Biochemist: The starting design is a 76-residue minibinder against an HTH cro/C1-type domain-containing protein from Pseudomonadota.

The target sequence: MRLQEIGGLIRKARTAHGLTQAGLAESAGLSRTTLNQLENGLFPDLGVKKMQNVLDRLGLDLSVVPSPKSRGPDYVRMACVTANVPYRHALTEDELVHALLSGKVPRNRGPHLRRLFEEAPRALLDGLALQVGGWARPGKVASNLARLSQALNISQ

The starting binder: DDDDEEEAIEILREFFKRLLRRYLREYRRRRRGGGDDDDPEDLRYRLKELFKILFYEFGGDDDDFMDEFEYILFSQ

Predicted complex (target, then binder):
Amino acid sequence: MRLQEIGGLIRKARTAHGLTQAGLAESAGLSRTTLNQLENGLFPDLGVKKMQNVLDRLGLDLSVVPSPKSRGPDYVRMACVTANVPYRHALTEDELVHALLSGKVPRNRGPHLRRLFEEAPRALLDGLALQVGGWARPGKVASNLARLSQALNISQ
Amino acid sequence: DDDDEEEAIEILREFFKRLLRRYLREYRRRRRGGGDDDDPEDLRYRLKELFKILFYEFGGDDDDFMDEFEYILFSQ
Repeated sequence: MRLQEIGGLIRKARTAHGLTQAGLAESAGLSRTTLNQLENGLFPDLGVKKMQNVLDRLGLDLSVVPSPKSRGPDYVRMACVTANVPYRHALTEDELVHALLSGKVPRNRGPHLRRLFEEAPRALLDGLALQVGGWARPGKVASNLARLSQALNISQ
Repeated sequence: DDDDEEEAIEILREFFKRLLRRYLREYRRRRRGGGDDDDPEDLRYRLKELFKILFYEFGGDDDDFMDEFEYILFSQ
């Protein structure tokens, strides 16, 4: 499970409890901006204690389980490997996910994303969009793919 | 539905096979040409990652991974 996936679960639970972002953030000792970034998968690092405080307010708990072998294809990993084949300095999976969730090209990673979009078959890009799209609000990843494509075309 | 998924998986398998062959050609070229600006461990790591996708993501077995990877490297 990626940390960005937890953000989507928090948003669903908050909405189901009828809480505002501001209300939940206040009760969990976070700024509204921090909670918004967490829910959108854009917060780069949140301590485990702060995460648990948020989850406690939502009636959720953390557990540690073995990683399942049959989780299905990992399109984020496949996309990173595709993007990185010709390059020494690697695009990380977190950088790729952040780009899809923010619509912004990671610093010094334009060539990697261009390679991915130009070379990957549709099946890979569709699987990637579906996987990351499940962690965000409907339509967010599709909109950000268009923004990334536009930024990369302008750069070329 | 299941037929479309199987077709998509086959497309991906063939795509990664093509990437592996291209990367192997690049790896051999750099090794033959004395690629001074590349770390040999970095190139080997990247080759291993491509093979891992073909071996595990498309139905490989954990027990044979390193033997098959080493075979590919040394059979060339």

How does it sit?

Structural biologist: All the structures and binding effects we discuss are computed predictions, not measurements. On binder helix 1, Leu12 and Phe15 cover the target's stretch from Glu119 to Leu124, and Arg22 pairs with target Glu119. Binder Phe16, Leu19 and Tyr23 join Leu50, Ile53 and Phe58 of helix 2 against a largely nonpolar target face: Met78, Val81, Thr82 and Val85. Binder Arg46 hydrogen-bonds to the target backbone at Asn84, Tyr87 and Arg88.

Biochemist: What does L12Q, in helix 1, do?

Structural biologist: It is expected to hurt. Binder Leu12 rests against target Ala123 and Leu124, whereas glutamine meets Pro121 and Ala123. Losing the nonpolar contact with Leu124 may be the cost.

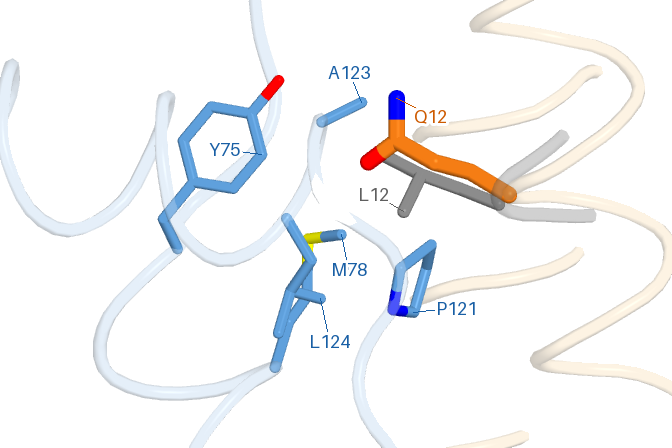
L12Q, with the old side chain gray, the new one orange, and target residues including Pro121, Ala123 and Leu124 blue. Only one of the repeated predictions is pictured each time, with dashes for its possible hydrogen bonds; the text counts only contacts that most of the models share.

Biochemist: And L12K?

Structural biologist: That variant is far less likely to bind, by the model. It has no reliable placement on the target, so I can only infer that a charge is poorly suited to target Ala123 and Leu124.

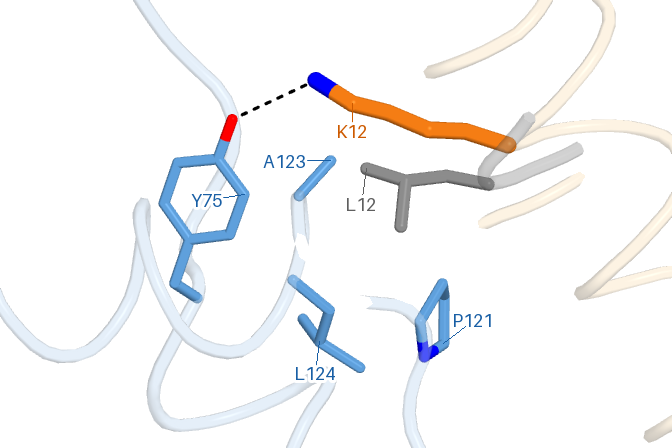
L12K beside target Tyr75, Pro121, Ala123 and Leu124.

Biochemist: What about F15W+Y23F+D38G+K52S?

Structural biologist: Predicted binding is about the same, so none is kept. Binder Trp15 holds target Pro121 but gives up Thr82, Glu119 and Ala120, while binder Phe23 still meets target Val85. Gly38, in the binder's loop, loses a salt bridge to target Arg88, and binder Ser52 replaces a like-charge encounter with target Arg77 with a hydrogen bond. Gains and losses may cancel.

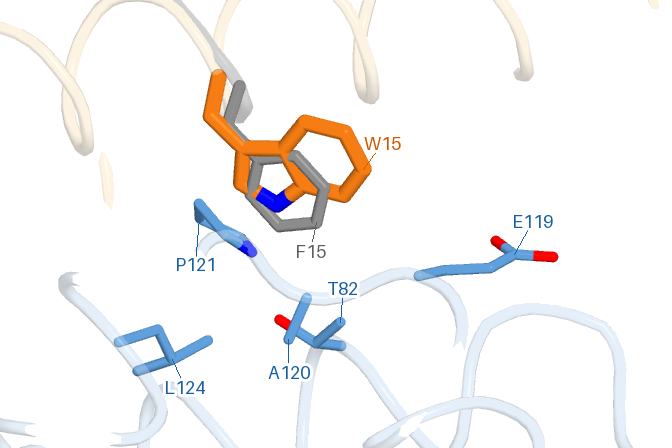
F15W with target Thr82, Glu119, Ala120 and Pro121.

Biochemist: How does I53K fare, in helix 2?

Structural biologist: It is expected to hurt badly. Binder Ile53 lies against target Met78 and Val81, and with lysine no convincing complex emerges. A positive charge probably fits poorly on that greasy patch, especially near target Arg77.

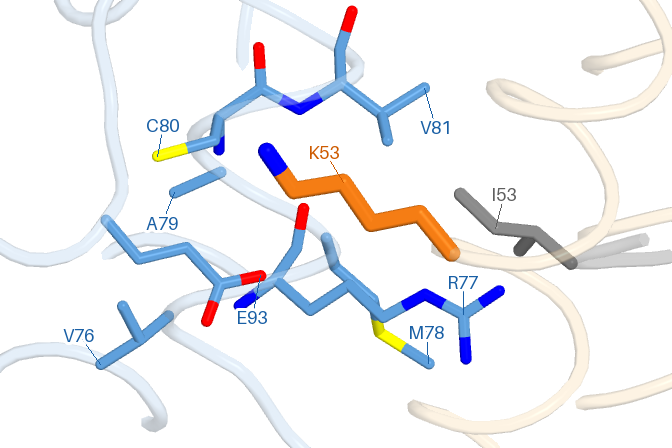
I53K laid onto the earlier design's pose, near target Arg77, Met78 and Val81.

Biochemist: And F58L, further along that helix?

Structural biologist: No real change is expected, and phenylalanine stays. Binder Leu58 preserves the contact with target Met78 and adds Pro73, so a smaller hydrophobic group seems adequate in this setting.

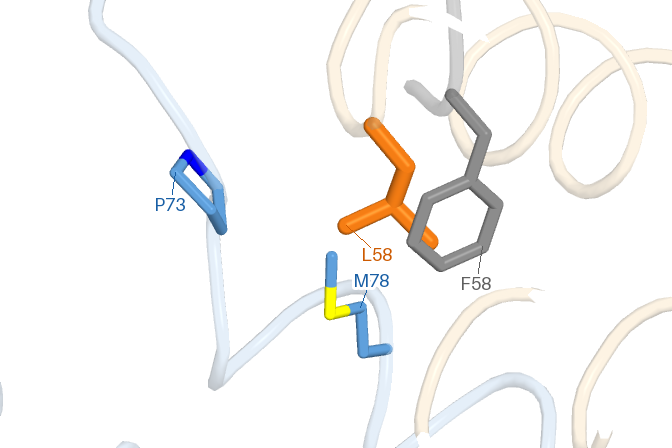
F58L next to target Pro73 and Met78.

Biochemist: What happens with I53W?

Structural biologist: By the model, binding becomes much less likely, with no dependable pose to inspect. Tryptophan is hydrophobic but bulky. Taken with lysine, it suggests that the space by target Met78 and Val81 restricts size as well as charge.

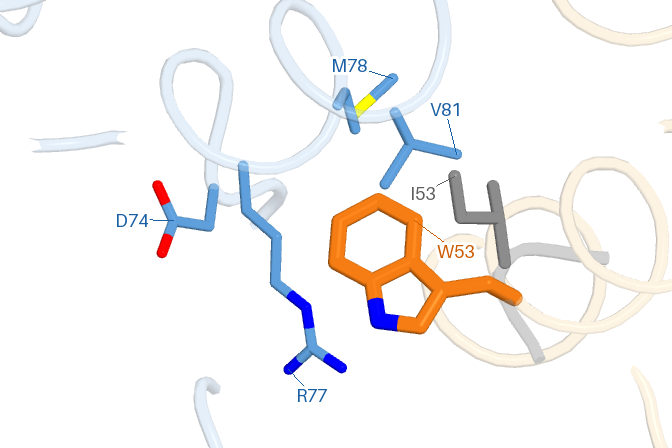
I53W among target Asp74, Arg77, Met78 and Val81.

Biochemist: What about L12N?

Structural biologist: This edit is expected to help, and the variant becomes the running best. Binder Asn12 keeps leucine's contacts with target Ala123 and Leu124 and adds a hydrogen bond to the Leu124 backbone. Its short amide may reach that backbone in a way the longer glutamine does not. Elsewhere, binder Ile11 gains target Ala123, and binder Phe15 and Phe16 gain target Leu124, though binder Asp38 loses its salt bridge.

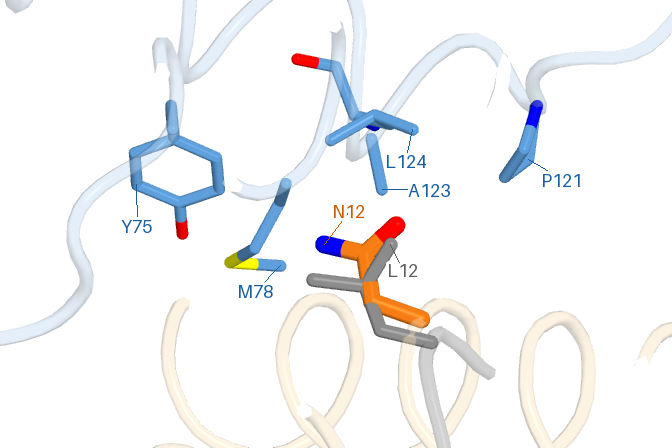
L12N with target Pro121, Ala123 and Leu124.

Biochemist: And F58L on this background?

Structural biologist: Now it is expected to hurt severely. Binder Phe58 still leans on target Met78 in the running best, but the leucine variant cannot be placed with confidence. The contacts don't explain the difference; tolerance in one background need not transfer to another.

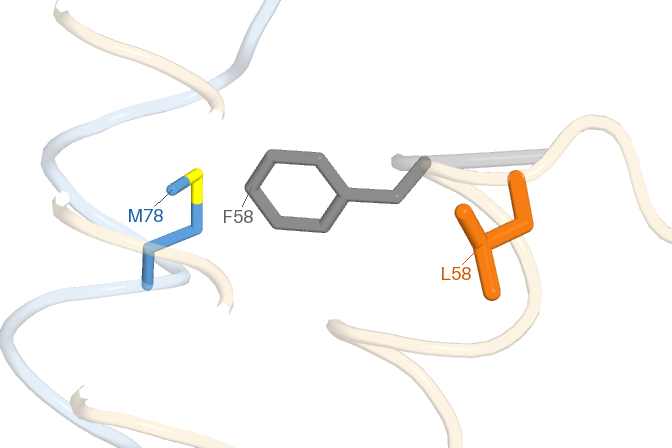
F58L superimposed on the earlier design's pose, beside target Met78.

Biochemist: What does N12M do?

Structural biologist: It leaves the design far less likely to bind, by the model, so asparagine stays. Methionine touches target Ala123 and Leu124, but the backbone hydrogen bond disappears. Binder Ile11, Phe16 and Tyr23 also lose interactions with target Pro121, Leu124 and Arg115, respectively. I infer that asparagine's bond helps seat helix 1.

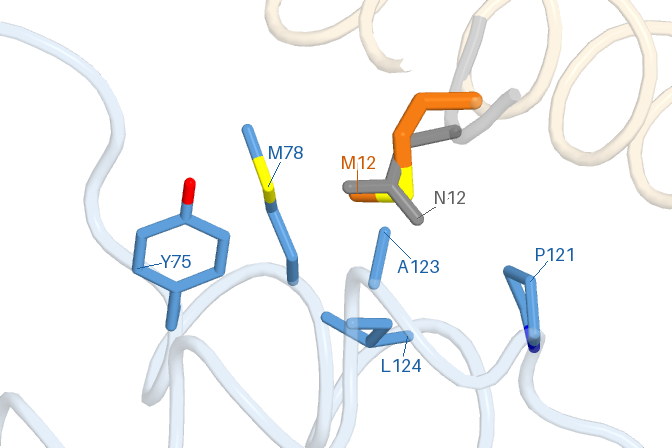
N12M near target Pro121, Ala123 and Leu124.

Biochemist: How about D42F, in helix 2?

Structural biologist: Binding is more likely, by the model, and the edit is carried forward. Binder Asp42 touches and forms a salt bridge with target Arg88; phenylalanine instead spreads across the target loop at Pro86, Tyr87 and Arg88. That broad ring contact may be worth more than an ion pair competing with water.

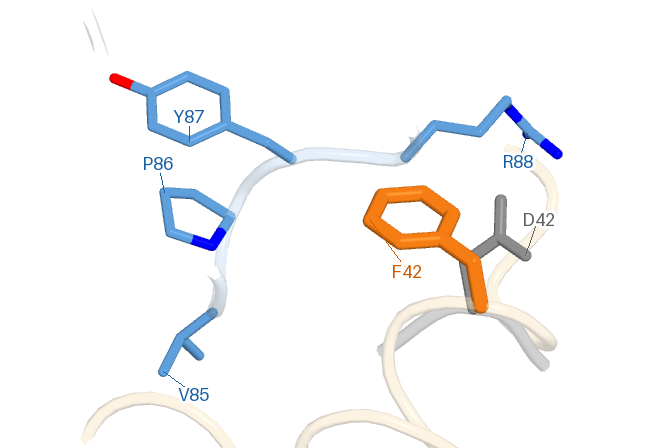
D42F alongside target Val85, Pro86, Tyr87 and Arg88.

Biochemist: What comes of D1S+Y23T+K52G+Y56E?

Structural biologist: Together they are expected to help, and all join the running best. Binder Glu56 forms a salt bridge with target Arg77, where tyrosine has no lasting contact. Binder Glu57 also pairs with that arginine, although it nears the like-charged target Asp74. Binder Thr23 keeps target Val85 but drops Pro86 and Arg115. Binder Gly52 only grazes target Arg77, and binder position 1 stays uninvolved. The charge pairing is a plausible cause, but no edit is isolated.

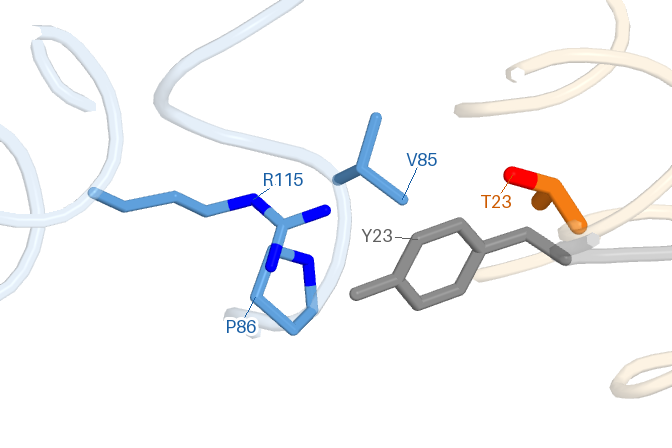
Y23T with target Val85, Pro86 and Arg115.

Biochemist: And I53V?

Structural biologist: It is expected to make little difference, so isoleucine remains. Valine retains target Val81 while letting go of Arg77 and Met78. Unlike lysine or tryptophan, it is compact and nonpolar, which may be why it is tolerated.

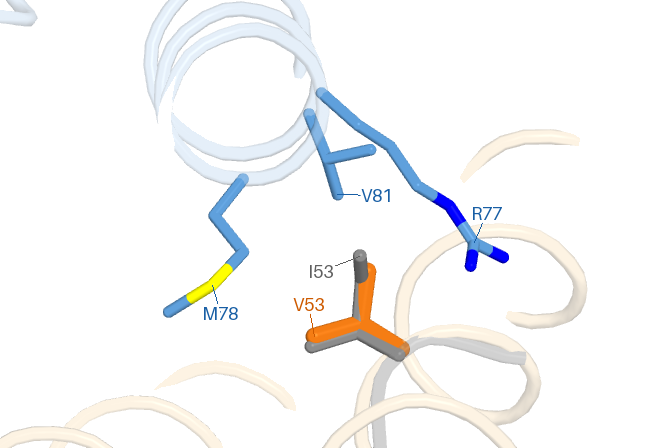
I53V beside target Arg77, Met78 and Val81.

Biochemist: What about D3L, early in helix 1?

Structural biologist: The variant is about as likely to bind, by the model, and is set aside. Binder Asp3 has no stable partner on the target, and leucine merely brushes target Ala123, probably too lightly to matter.

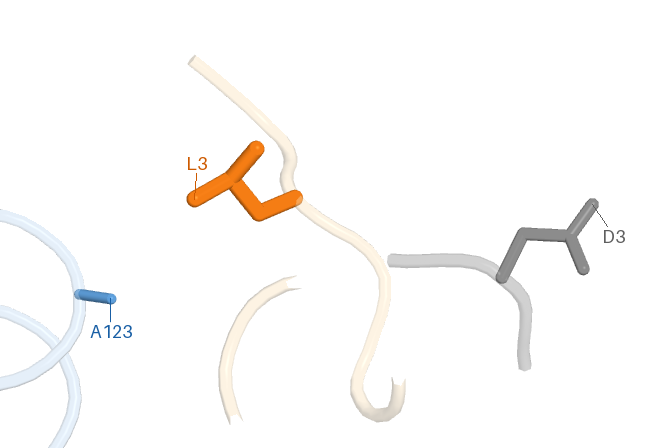
D3L near target Ala123, with the old binder laid onto the new pose.

Biochemist: How does I11V+L43I+E56D+F58W fare?

Structural biologist: It is expected neither to help nor to hurt, and isn't kept. Each replacement preserves its predecessor's role: binder Val11 meets target Pro121 and Ala123, binder Ile43 skims target Val85, binder Asp56 pairs with target Arg77, and binder Trp58 covers target Met78. Binder Asp39 gains a salt bridge to target Arg88, while binder Glu57 loses both its bridge and its like-charge neighbour.

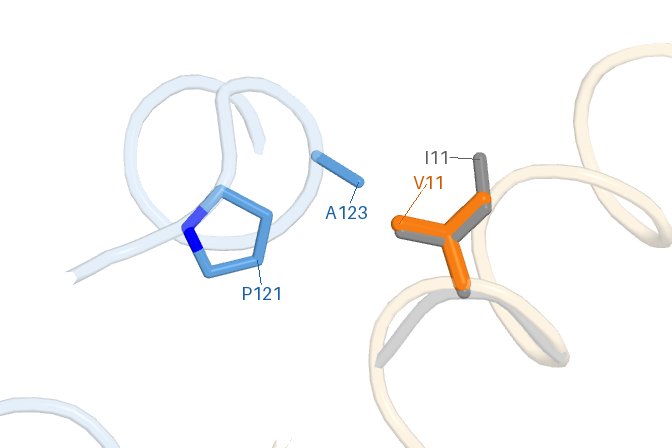
I11V next to target Pro121 and Ala123.

Biochemist: And A8Y+F15W+L43F+R46K?

Structural biologist: This set is expected to hurt and is dropped. Binder Tyr8 reaches beyond alanine's light touch, lying against target Ala123 and hydrogen-bonding to Asp126. However, binder Trp15 loses target Thr82, binder Phe43 makes no lasting contact, and binder Lys46 misses the backbone bond to target Arg88. Binder Leu19 and Thr23 also leave target Val85. Lysine may not span the loop's backbone as arginine's broad head does, but the blame can't be assigned to one edit.

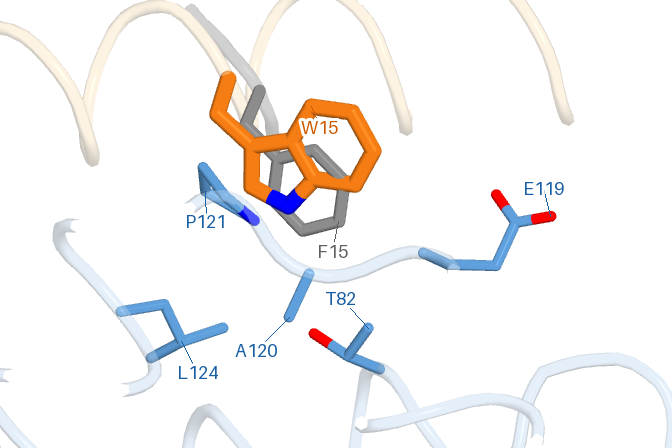
F15W among target Thr82, Glu119, Ala120 and Pro121.

Biochemist: What does D39E do, in the binder's loop?

Structural biologist: Expected binding hardly moves, so aspartate stays. The longer glutamate turns a glancing contact with target Arg88 into a salt bridge, and binder Phe15 regains target Leu124. As at binder position 42, pairing with that arginine seems to be worth little.

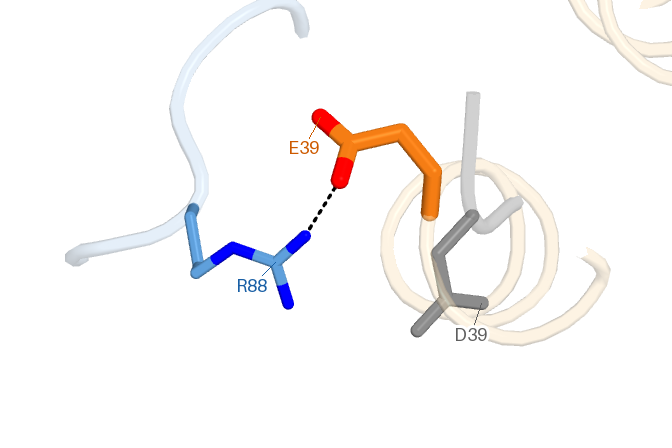
D39E beside target Arg88.

Biochemist: And F55V, in helix 2?

Structural biologist: The model rates it about as likely to bind, and it isn't adopted. Neither side chain engages the target consistently.

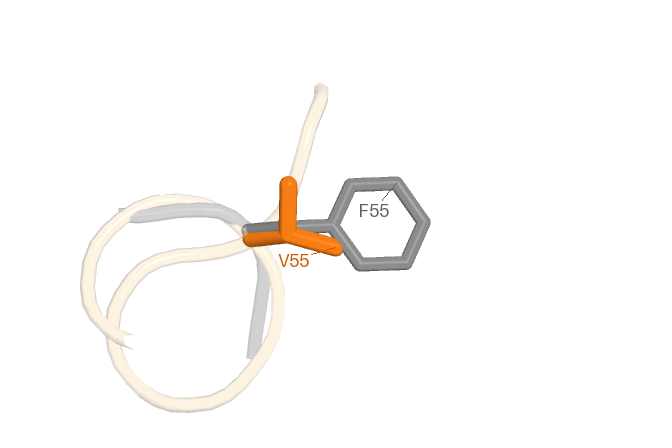
F55V, with no target residue near enough to draw.

Biochemist: What about I9L, in helix 1?

Structural biologist: It is expected to be neutral, leaving the running best unchanged. Binder Ile9 has no persistent target contact, and leucine only just reaches target Pro73.

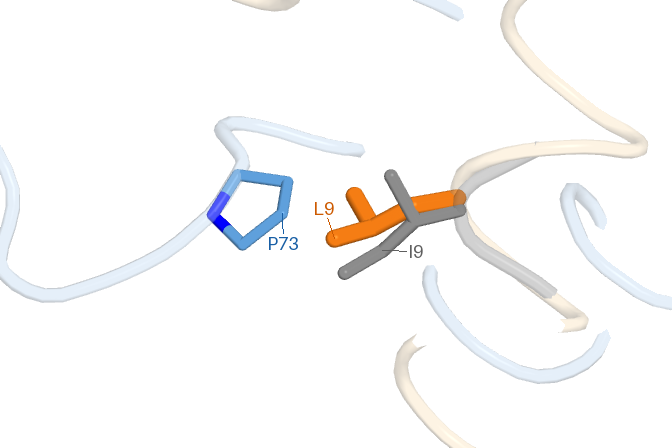
I9L near target Pro73.

Biochemist: Which design is best overall?

Structural biologist: The one carrying D1S+L12N+Y23T+D42F+K52G+Y56E. By the model, it is far more likely to bind than the start, and its interface is confidently predicted.

Its sequence: SDDDEEEAIEINREFFKRLLRRTLREYRRRRRGGGDDDDPEFLRYRLKELFGILFEEFGGDDDDFMDEFEYILFSQ

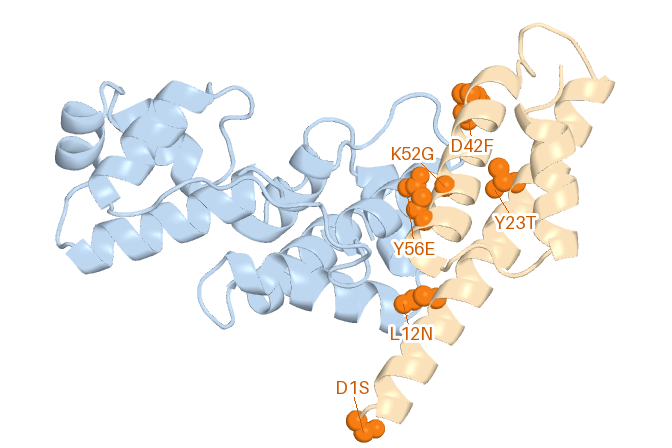
The whole final complex, with the target pale blue, the binder pale orange, and side chains that differ from the start as orange spheres.

Biochemist: So what does this target want from a binder?

Structural biologist: The predictions favor a hydrophobic centre, with binder Phe15, Phe16, Leu19, Leu50, Ile53 and Phe58 covering target Met78, Val81, Thr82 and Val85. Binder position 53 suits a compact branched side chain, isoleucine or valine.

Around that centre, they favor hydrogen bonds to the target backbone: binder Asn12 to Leu124 and, on less direct evidence, binder Arg46 to Asn84, Tyr87 and Arg88. They also favor an aromatic ring at binder position 42, across target Pro86 to Arg88, and probably an acid at binder position 56, facing target Arg77.

They argue against lysine or tryptophan at binder position 53, and against glutamine, lysine or methionine at 12. Leucine at 58 is risky because its effect depends on the background. Extra salt bridges to target Arg88 and faint contacts at the rim bring little predicted gain.